# A nanobody interface on a DUF732 protein

The target was a DUF732 domain-containing protein from Xylanimonas cellulosilytica, possibly a single domain of the full protein. The site in question was a largely helical surface with adjoining loops, offering a mixture of aliphatic, aromatic and acidic side chains.

The target had the sequence: MAVAAVLVLLTACSDDHAEFIERARASLDEGGNQNVSSMSDDDLADIGTAICLIATTEDPGLFQEAVDRAAIYHEQIGSQDDWDRLLVIAHETLCPEADPG

The starting binder, a nanobody (VHH), had the sequence: QVQLQESGGGLVEAGGSLRLSCLGSGLSFRRLSMGWFRQAPGKEREFVASISSSGGSTNYADSVKGRFTISRDNAKNTVYLQMSSLKPEDTAVYYCAGEILGVWLVWGQGTQVTVSS

In silico complex, binder last:
Amino acid sequence: MAVAAVLVLLTACSDDHAEFIERARASLDEGGNQNVSSMSDDDLADIGTAICLIATTEDPGLFQEAVDRAAIYHEQIGSQDDWDRLLVIAHETLCPEADPG
Amino acid sequence: QVQLQESGGGLVEAGGSLRLSCLGSGLSFRRLSMGWFRQAPGKEREFVASISSSGGSTNYADSVKGRFTISRDNAKNTVYLQMSSLKPEDTAVYYCAGEILGVWLVWGQGTQVTVSS
Repeated sequence: MAVAAVLVLLTACSDDHAEFIERARASLDEGGNQNVSSMSDDDLADIGTAICLIATTEDPGLFQEAVDRAAIYHEQIGSQDDWDRLLVIAHETLCPEADPG
Repeated sequence: QVQLQESGGGLVEAGGSLRLSCLGSGLSFRRLSMGWFRQAPGKEREFVASISSSGGSTNYADSVKGRFTISRDNAKNTVYLQMSSLKPEDTAVYYCAGEILGVWLVWGQGTQVTVSS
């Protein structure tokens, strides 16, 4: 059950990610990212979920899975500036406990 | 949690020294390049120093070269920043960070360093 719950959490979070997705597309587009138009909403939801798990999980296995998932997108979102903006957006819209102040 | 926790900050007189520590929890610590950043009030966060996962390679911002030394003890999951010859300009919140595939994605909460004249 724990493994199944983990998989559902990583996948099902795409439905709860509407604000993250909207702000992430806008931020990447304004930053001049040339790949954002080819990224699906599910791709962006994956990124948001991975950012939050990296920031908040207590489980080393889940941490590594989140790192591996974020790494899928490093070619599409390769700049530190783009990642920095996505981190802020994810912390504001998906995982406020990761941003203590 | 797999988090980075900084400690060792405080108030020190100019010319003094401090040693910051960054404790990483989690099994992936040994695979991360680690770094220190700082942010003074009203300024952007800036790079201070980095160290490769093995400890074999280090980099420093020009403003701290010769005064600061980064090191790591992977057995203790800890990264250190030895700061010497401190100046009022070094006053900032210091953050520990972990690098994943060329991007700094793991961040600590920060520790305040204040250098008085």

Residues were numbered sequentially along each chain, without an antibody numbering scheme, and every edit was made in the binder. All structures and changes in binding were computed, and none was checked by experiment.

## The CDR1 and CDR3 loops

When introduced together into the starting binder, L27R in CDR1 and L105D in CDR3 were predicted to impair binding. Both edits exchanged a hydrophobic leucine for a charged residue. Neither the starting binder nor this design could be placed reliably on the target, so no contacts were available to explain the decline.

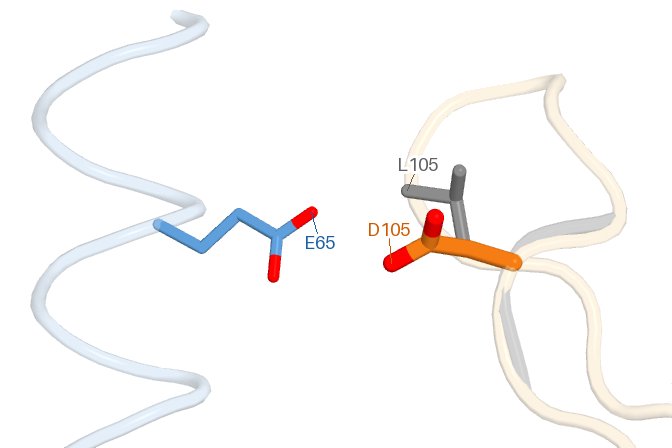
L105D near target E65, with the old binder laid onto the new pose and, as in every close-up, the old side chain gray, the new one orange and target residues blue. Here and below, any dashes link polar atoms that lie close in one sampled model; the description keeps to bonds found in a majority of the models.

In terms of predicted binding, I100Y in CDR3 made the design inferior to the starting binder. A large aromatic ring replaced a branched aliphatic side chain, but the binding geometry remained uncertain, and the cause could not be traced.

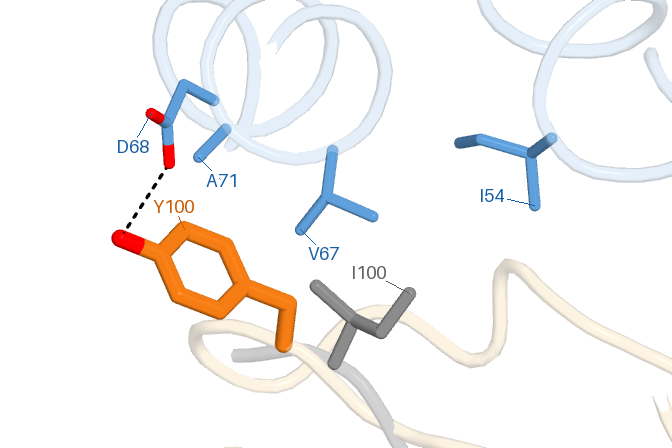
I100Y with target I54, V67, D68 and A71.

The design carrying S28N in CDR1 was expected to be a weaker binder than the starting one. Lengthening the small hydroxyl side chain to an amide left the orientation on the target unresolved. The starting sequence remained the best design so far.

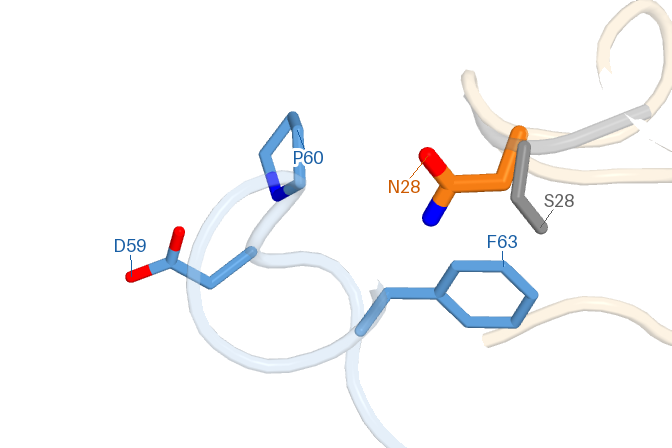
S28N with target D59, P60 and F63, the old binder laid onto the new pose.

Introduced as a pair, S28D and I100V improved predicted binding, and both were carried forward. A well-defined complex emerged, in which binder V100 rested against target V67, while binder D28 made no consistent contact. Valine, a carbon smaller than isoleucine, may have fitted more easily against the helix, although an indirect effect of the aspartate could not be excluded.

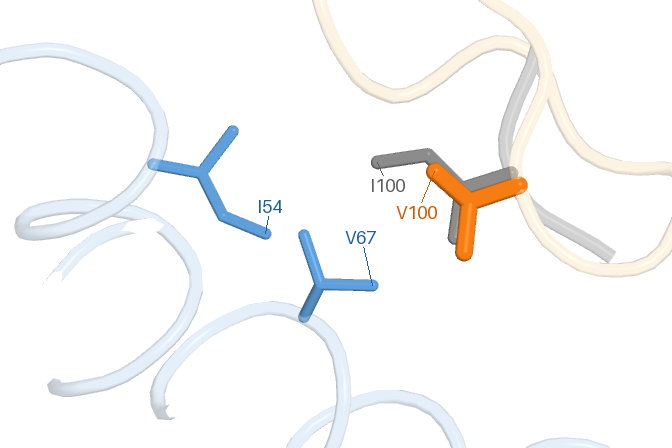
I100V with target I54 and V67.

## The aromatic surfaces of target F63 and W83

In terms of predicted binding, V103Q in CDR3 made the design far inferior to the best design so far. Binder V103 had lain against target W83, and with glutamine there the complex lost its definition. A flexible polar amide was presumably a poor substitute for a nonpolar surface beside the tryptophan ring.

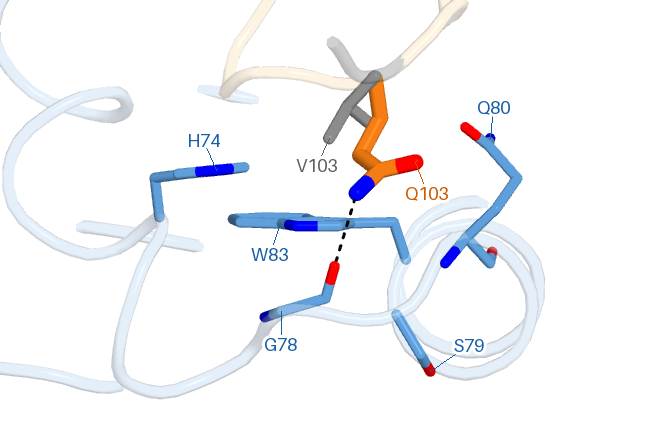
V103Q with target H74, G78, S79, Q80 and W83.

The design with L105Y was expected to be a much weaker binder. Binder L105 had also touched target W83, whereas the tyrosine variant found no dependable placement. The space that held a leucine may have been too confined, or wrongly shaped, for a rigid ring with a hydroxyl at its tip.

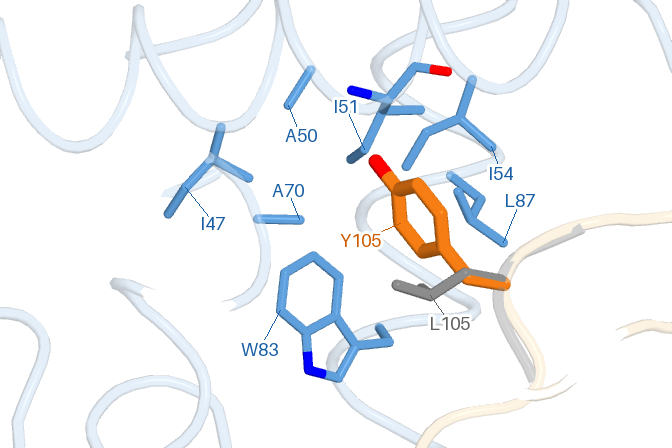
L105Y, laid onto the earlier design's pose, with target I51, I54, W83 and L87.

Together, L27A and L105R were predicted to impair binding severely. Binder L27 had met target F63, and binder L105 had met target W83, but the new design could not be positioned with confidence. Alanine offered less nonpolar surface and arginine brought charge to a hydrophobic contact, so either could have been responsible.

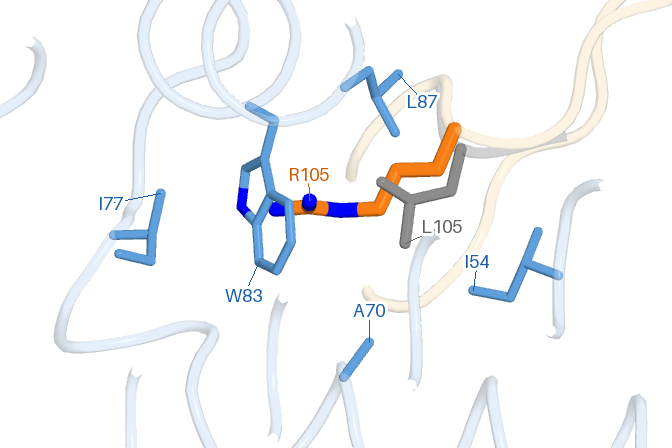
L105R, laid onto the earlier design's pose, with target I54, I77, W83 and L87.

The combination of V100I and V106A made the design far inferior in predicted binding. The two binder valines had contacted target V67 and F63, respectively, and no clear arrangement survived their replacement. Restoring isoleucine may have crowded one contact, or alanine may have fallen short of the other. The design with S28D and I100V remained the best so far.

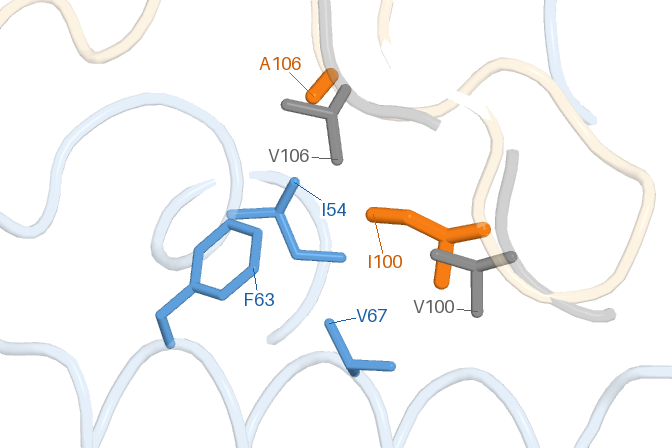
V100I and V106A with target I54, F63 and V67.

## Binder position 103 and the surrounding contacts

With L27I and V103Y, the design was expected to be a stronger binder, and it became the best design so far. Binder I27 kept the contact with target F63. Where valine had reached only target W83, binder Y103 also lay along H74, G78, S79 and Q80 and formed a hydrogen bond to the G78 backbone. Elsewhere, binder L101 gained target V67 and A70, and binder L105 gained target I54, while the framework residue Q3 left target F63. The tyrosine's broad ring and polar tip offered the likelier explanation, though the edits were not separated.

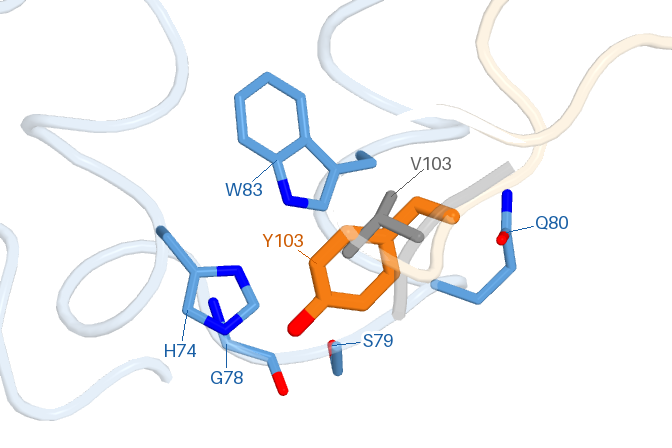
V103Y with target H74, G78, S79, Q80 and W83.

When introduced into this binder, I27L and Y103F impaired predicted binding. Binder L27 still touched target F63, and binder F103 covered the same target residues as tyrosine, but the hydrogen bond to target G78 disappeared with the hydroxyl. This suggested that the bond added something beyond ring contact, although the return to leucine may also have mattered.

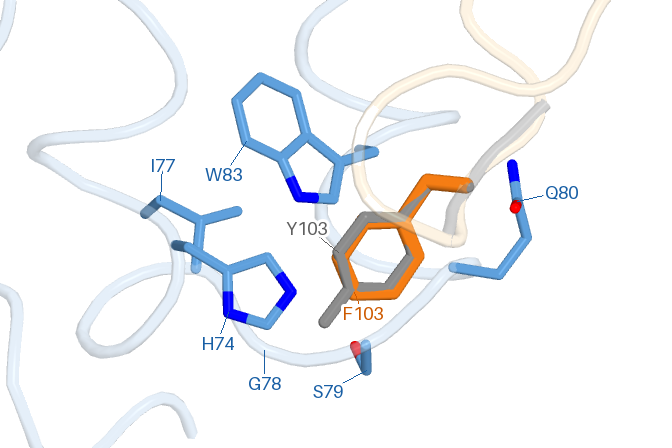
Y103F with target H74, I77, G78, S79, Q80 and W83.

In terms of predicted binding, G26L and L101R made the design far inferior to the best design so far. Binder G26 had only grazed the target from T57 to P60. Binder L101 had sat on target V67, A70 and A71, with its backbone hydrogen-bonded to target H74. The new complex was poorly defined, plausibly because arginine was ill suited to that nonpolar patch or because leucine restricted the CDR1 backbone.

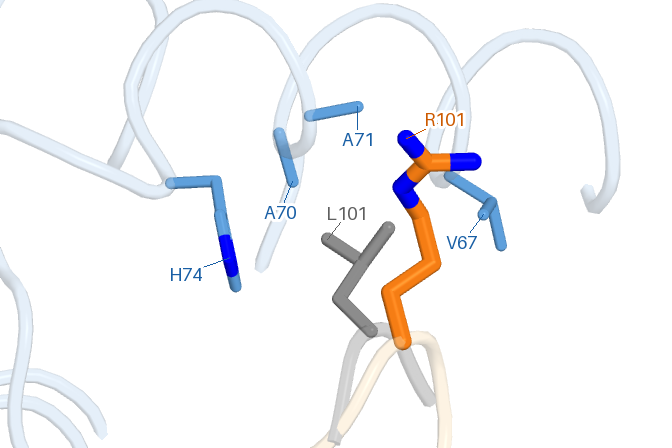
L101R, laid onto the earlier design's pose, with target V67, A70, A71 and H74.

The design with Y103A alone was expected to be a much weaker binder. A methyl group could replace neither the ring's spread from target H74 to W83 nor the hydrogen bond to target G78, and the binder no longer settled convincingly. This single edit pointed to the tyrosine side chain as a main support of the interface.

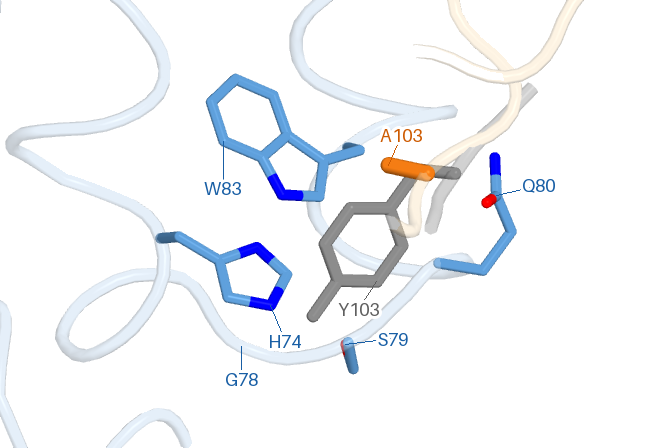
Y103A with target H74, G78, S79, Q80 and W83.

Introduced together, G26E and L105W were predicted to impair binding sharply. Binder G26 had been at the fringe of the site and binder L105 against target I54 and W83; afterwards, no trustworthy geometry was obtained. Glutamate may have been repelled by target E58 and D59, and tryptophan may have been too bulky for the leucine's place.

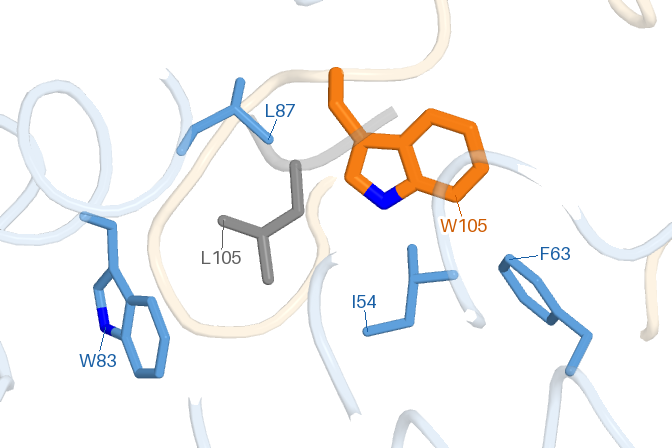
L105W with target I54, F63, W83 and L87.

The pair G26N and Y103I made the design inferior in predicted binding. Binder N26 made firmer contact than glycine had, reaching target P60 and F63, but binder I103 retained only target Q80 and W83 and lacked the hydrogen bond to G78. Binder L101 exchanged target V67 and A70 for side-chain contact with H74, binder L105 lost target I54, and binder Q3 regained target F63. The CDR3 losses apparently outweighed the new contacts, and the design with I27 and Y103 remained the best so far.

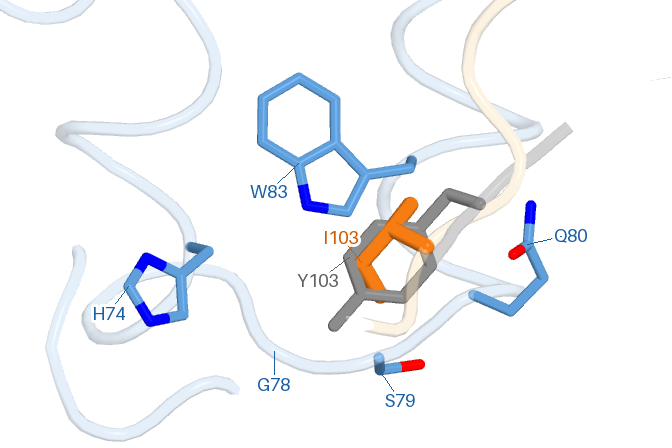
Y103I with target H74, G78, S79, Q80 and W83.

## The target helix at V67 and the flanking contacts

The design with L101F was expected to be a much stronger binder, and it became the best design so far. Binder F101 kept the leucine's contacts with target V67, A70 and A71 and extended its side chain to H74 and W83, although the backbone hydrogen bond to H74 was no longer seen. Because this edit stood alone, the gain belonged to it. The small target alanines probably left room for a flat ring to cover the helix and reach the aromatic residues beyond.

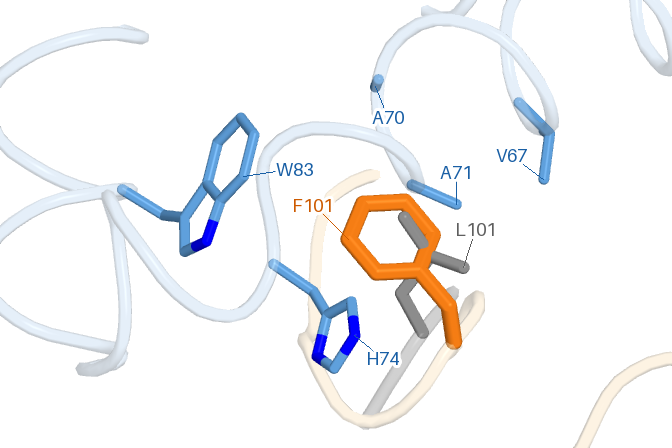
L101F with target V67, A70, A71, H74 and W83.

When introduced into this binder, I27Y and Y103M greatly impaired predicted binding. Binder I27 had contacted target F63, and binder Y103 had lain along target G78 to Q80 and W83; with both replaced, the placement became unreliable. Methionine lacked the ring and hydroxyl of tyrosine, a plausible cause, but the added bulk at binder position 27 could have contributed.

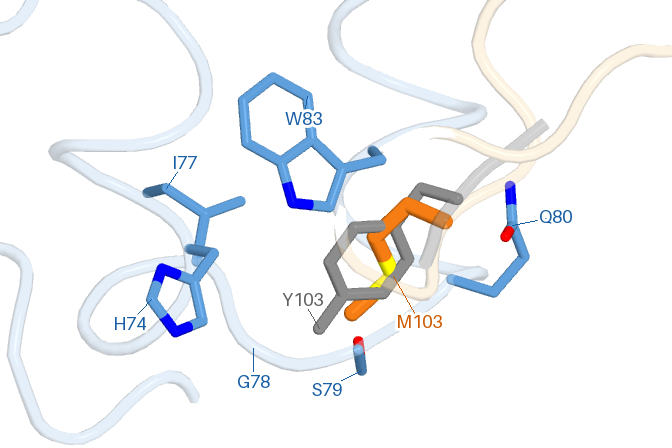
Y103M with target H74, I77, G78, S79, Q80 and W83.

In terms of predicted binding, L105F and V106I made the design far inferior to the best design so far. Binder F105 added target I51 and L87 to I54 and W83, and binder I106 added target I54 to F63. Binder Q1 gained a backbone hydrogen bond to target E58, and binder W107 reached target P100. However, binder Q3 lost its hydrogen bonds to the backbone of target I54 and T57, along with its contact on A55. The larger side chains may have pushed this part of the framework out of register, at a cost that the extra contacts did not repay.

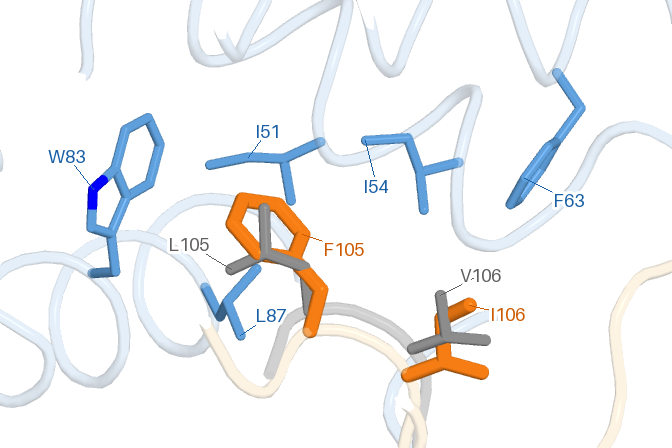
L105F and V106I with target I51, I54, F63, W83 and L87.

With I27Y and F101V, the design was expected to be a much weaker binder. Binder Y27 kept target F63 and gained contact and a hydrogen bond with Q64, whereas binder V101 held only target A71 and H74, giving up V67, A70 and W83. The binder shifted on the target: its Q1 reached target E58, its Q3 lost the hydrogen bond to I54 and the contact with A55, and its L105 left I54. Reduced coverage of the helix was a likely cause, though the tyrosine may also have driven the shift.

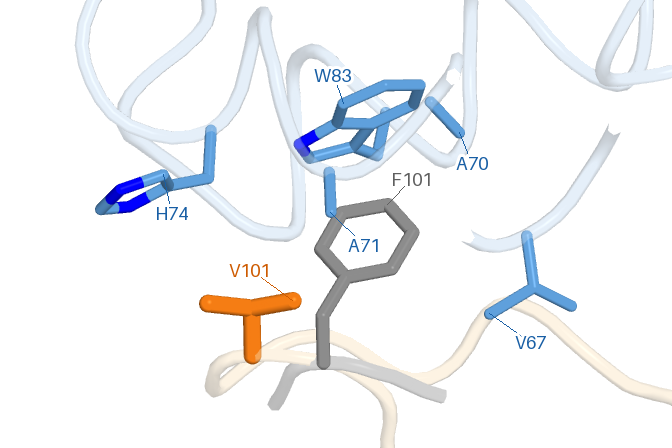
F101V with target V67, A70, A71, H74 and W83.

On its own, Y103G was predicted to impair binding severely. Glycine removed the side chain that had hydrogen-bonded to target G78 and lain against S79, Q80 and W83, and no stable geometry was identified. As with alanine, the lost ring and hydroxyl probably accounted for this, perhaps compounded by a more flexible loop.

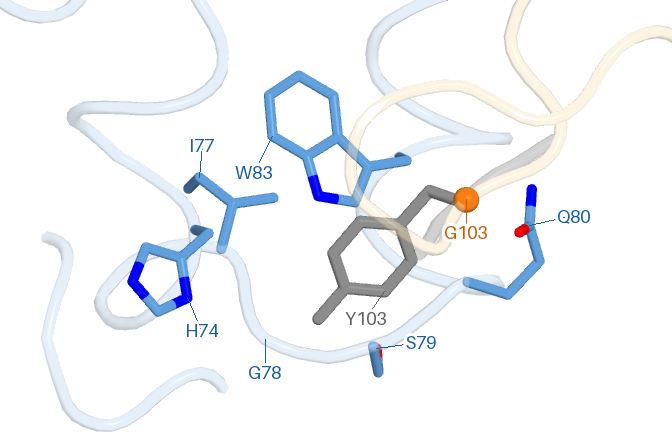
Y103G, laid onto the earlier design's pose, with target H74, G78, S79, Q80 and W83.

## What the target wanted from a binder

The best design overall carried L27I, S28D, I100V, L101F and V103Y. It was predicted to bind far better than the starting binder, through a confidently modelled interface.

Its sequence was: QVQLQESGGGLVEAGGSLRLSCLGSGIDFRRLSMGWFRQAPGKEREFVASISSSGGSTNYADSVKGRFTISRDNAKNTVYLQMSSLKPEDTAVYYCAGEVFGYWLVWGQGTQVTVSS

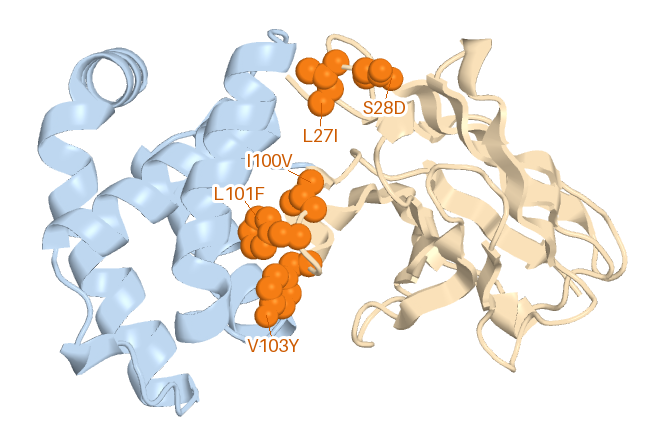
The whole final complex, with the target pale blue, the binder pale orange and the side chains that differed from the start as orange spheres.

The predictions favored an interface carried mainly by two aromatic residues in CDR3. Binder position 101 did best with phenylalanine, spanning target V67, A70, A71, H74 and W83. Binder position 103 did best with tyrosine, which combined a ring against target G78 to Q80 and W83 with a hydrogen bond to the G78 backbone.

Around these, the predictions favored aliphatic binder residues of modest size: V100 on target V67, L105 on target I54 and W83, and I27 and V106 on target F63. Several of these preferences rested on paired edits and were less certain. Two unedited binder residues supplied polar anchors, with framework Q3 hydrogen-bonded to the backbone of target I54, A55 and T57, and W104 resting on target Q80 and bonding to it through its own backbone.

The predictions argued against giving up the ring or hydroxyl at binder position 103, and against designs with a small residue at 101, an aromatic one at 105, or charge at the hydrophobic contacts. Added contacts were not favored when they came at the expense of the CDR3 fit or the hydrogen bonds of binder Q3.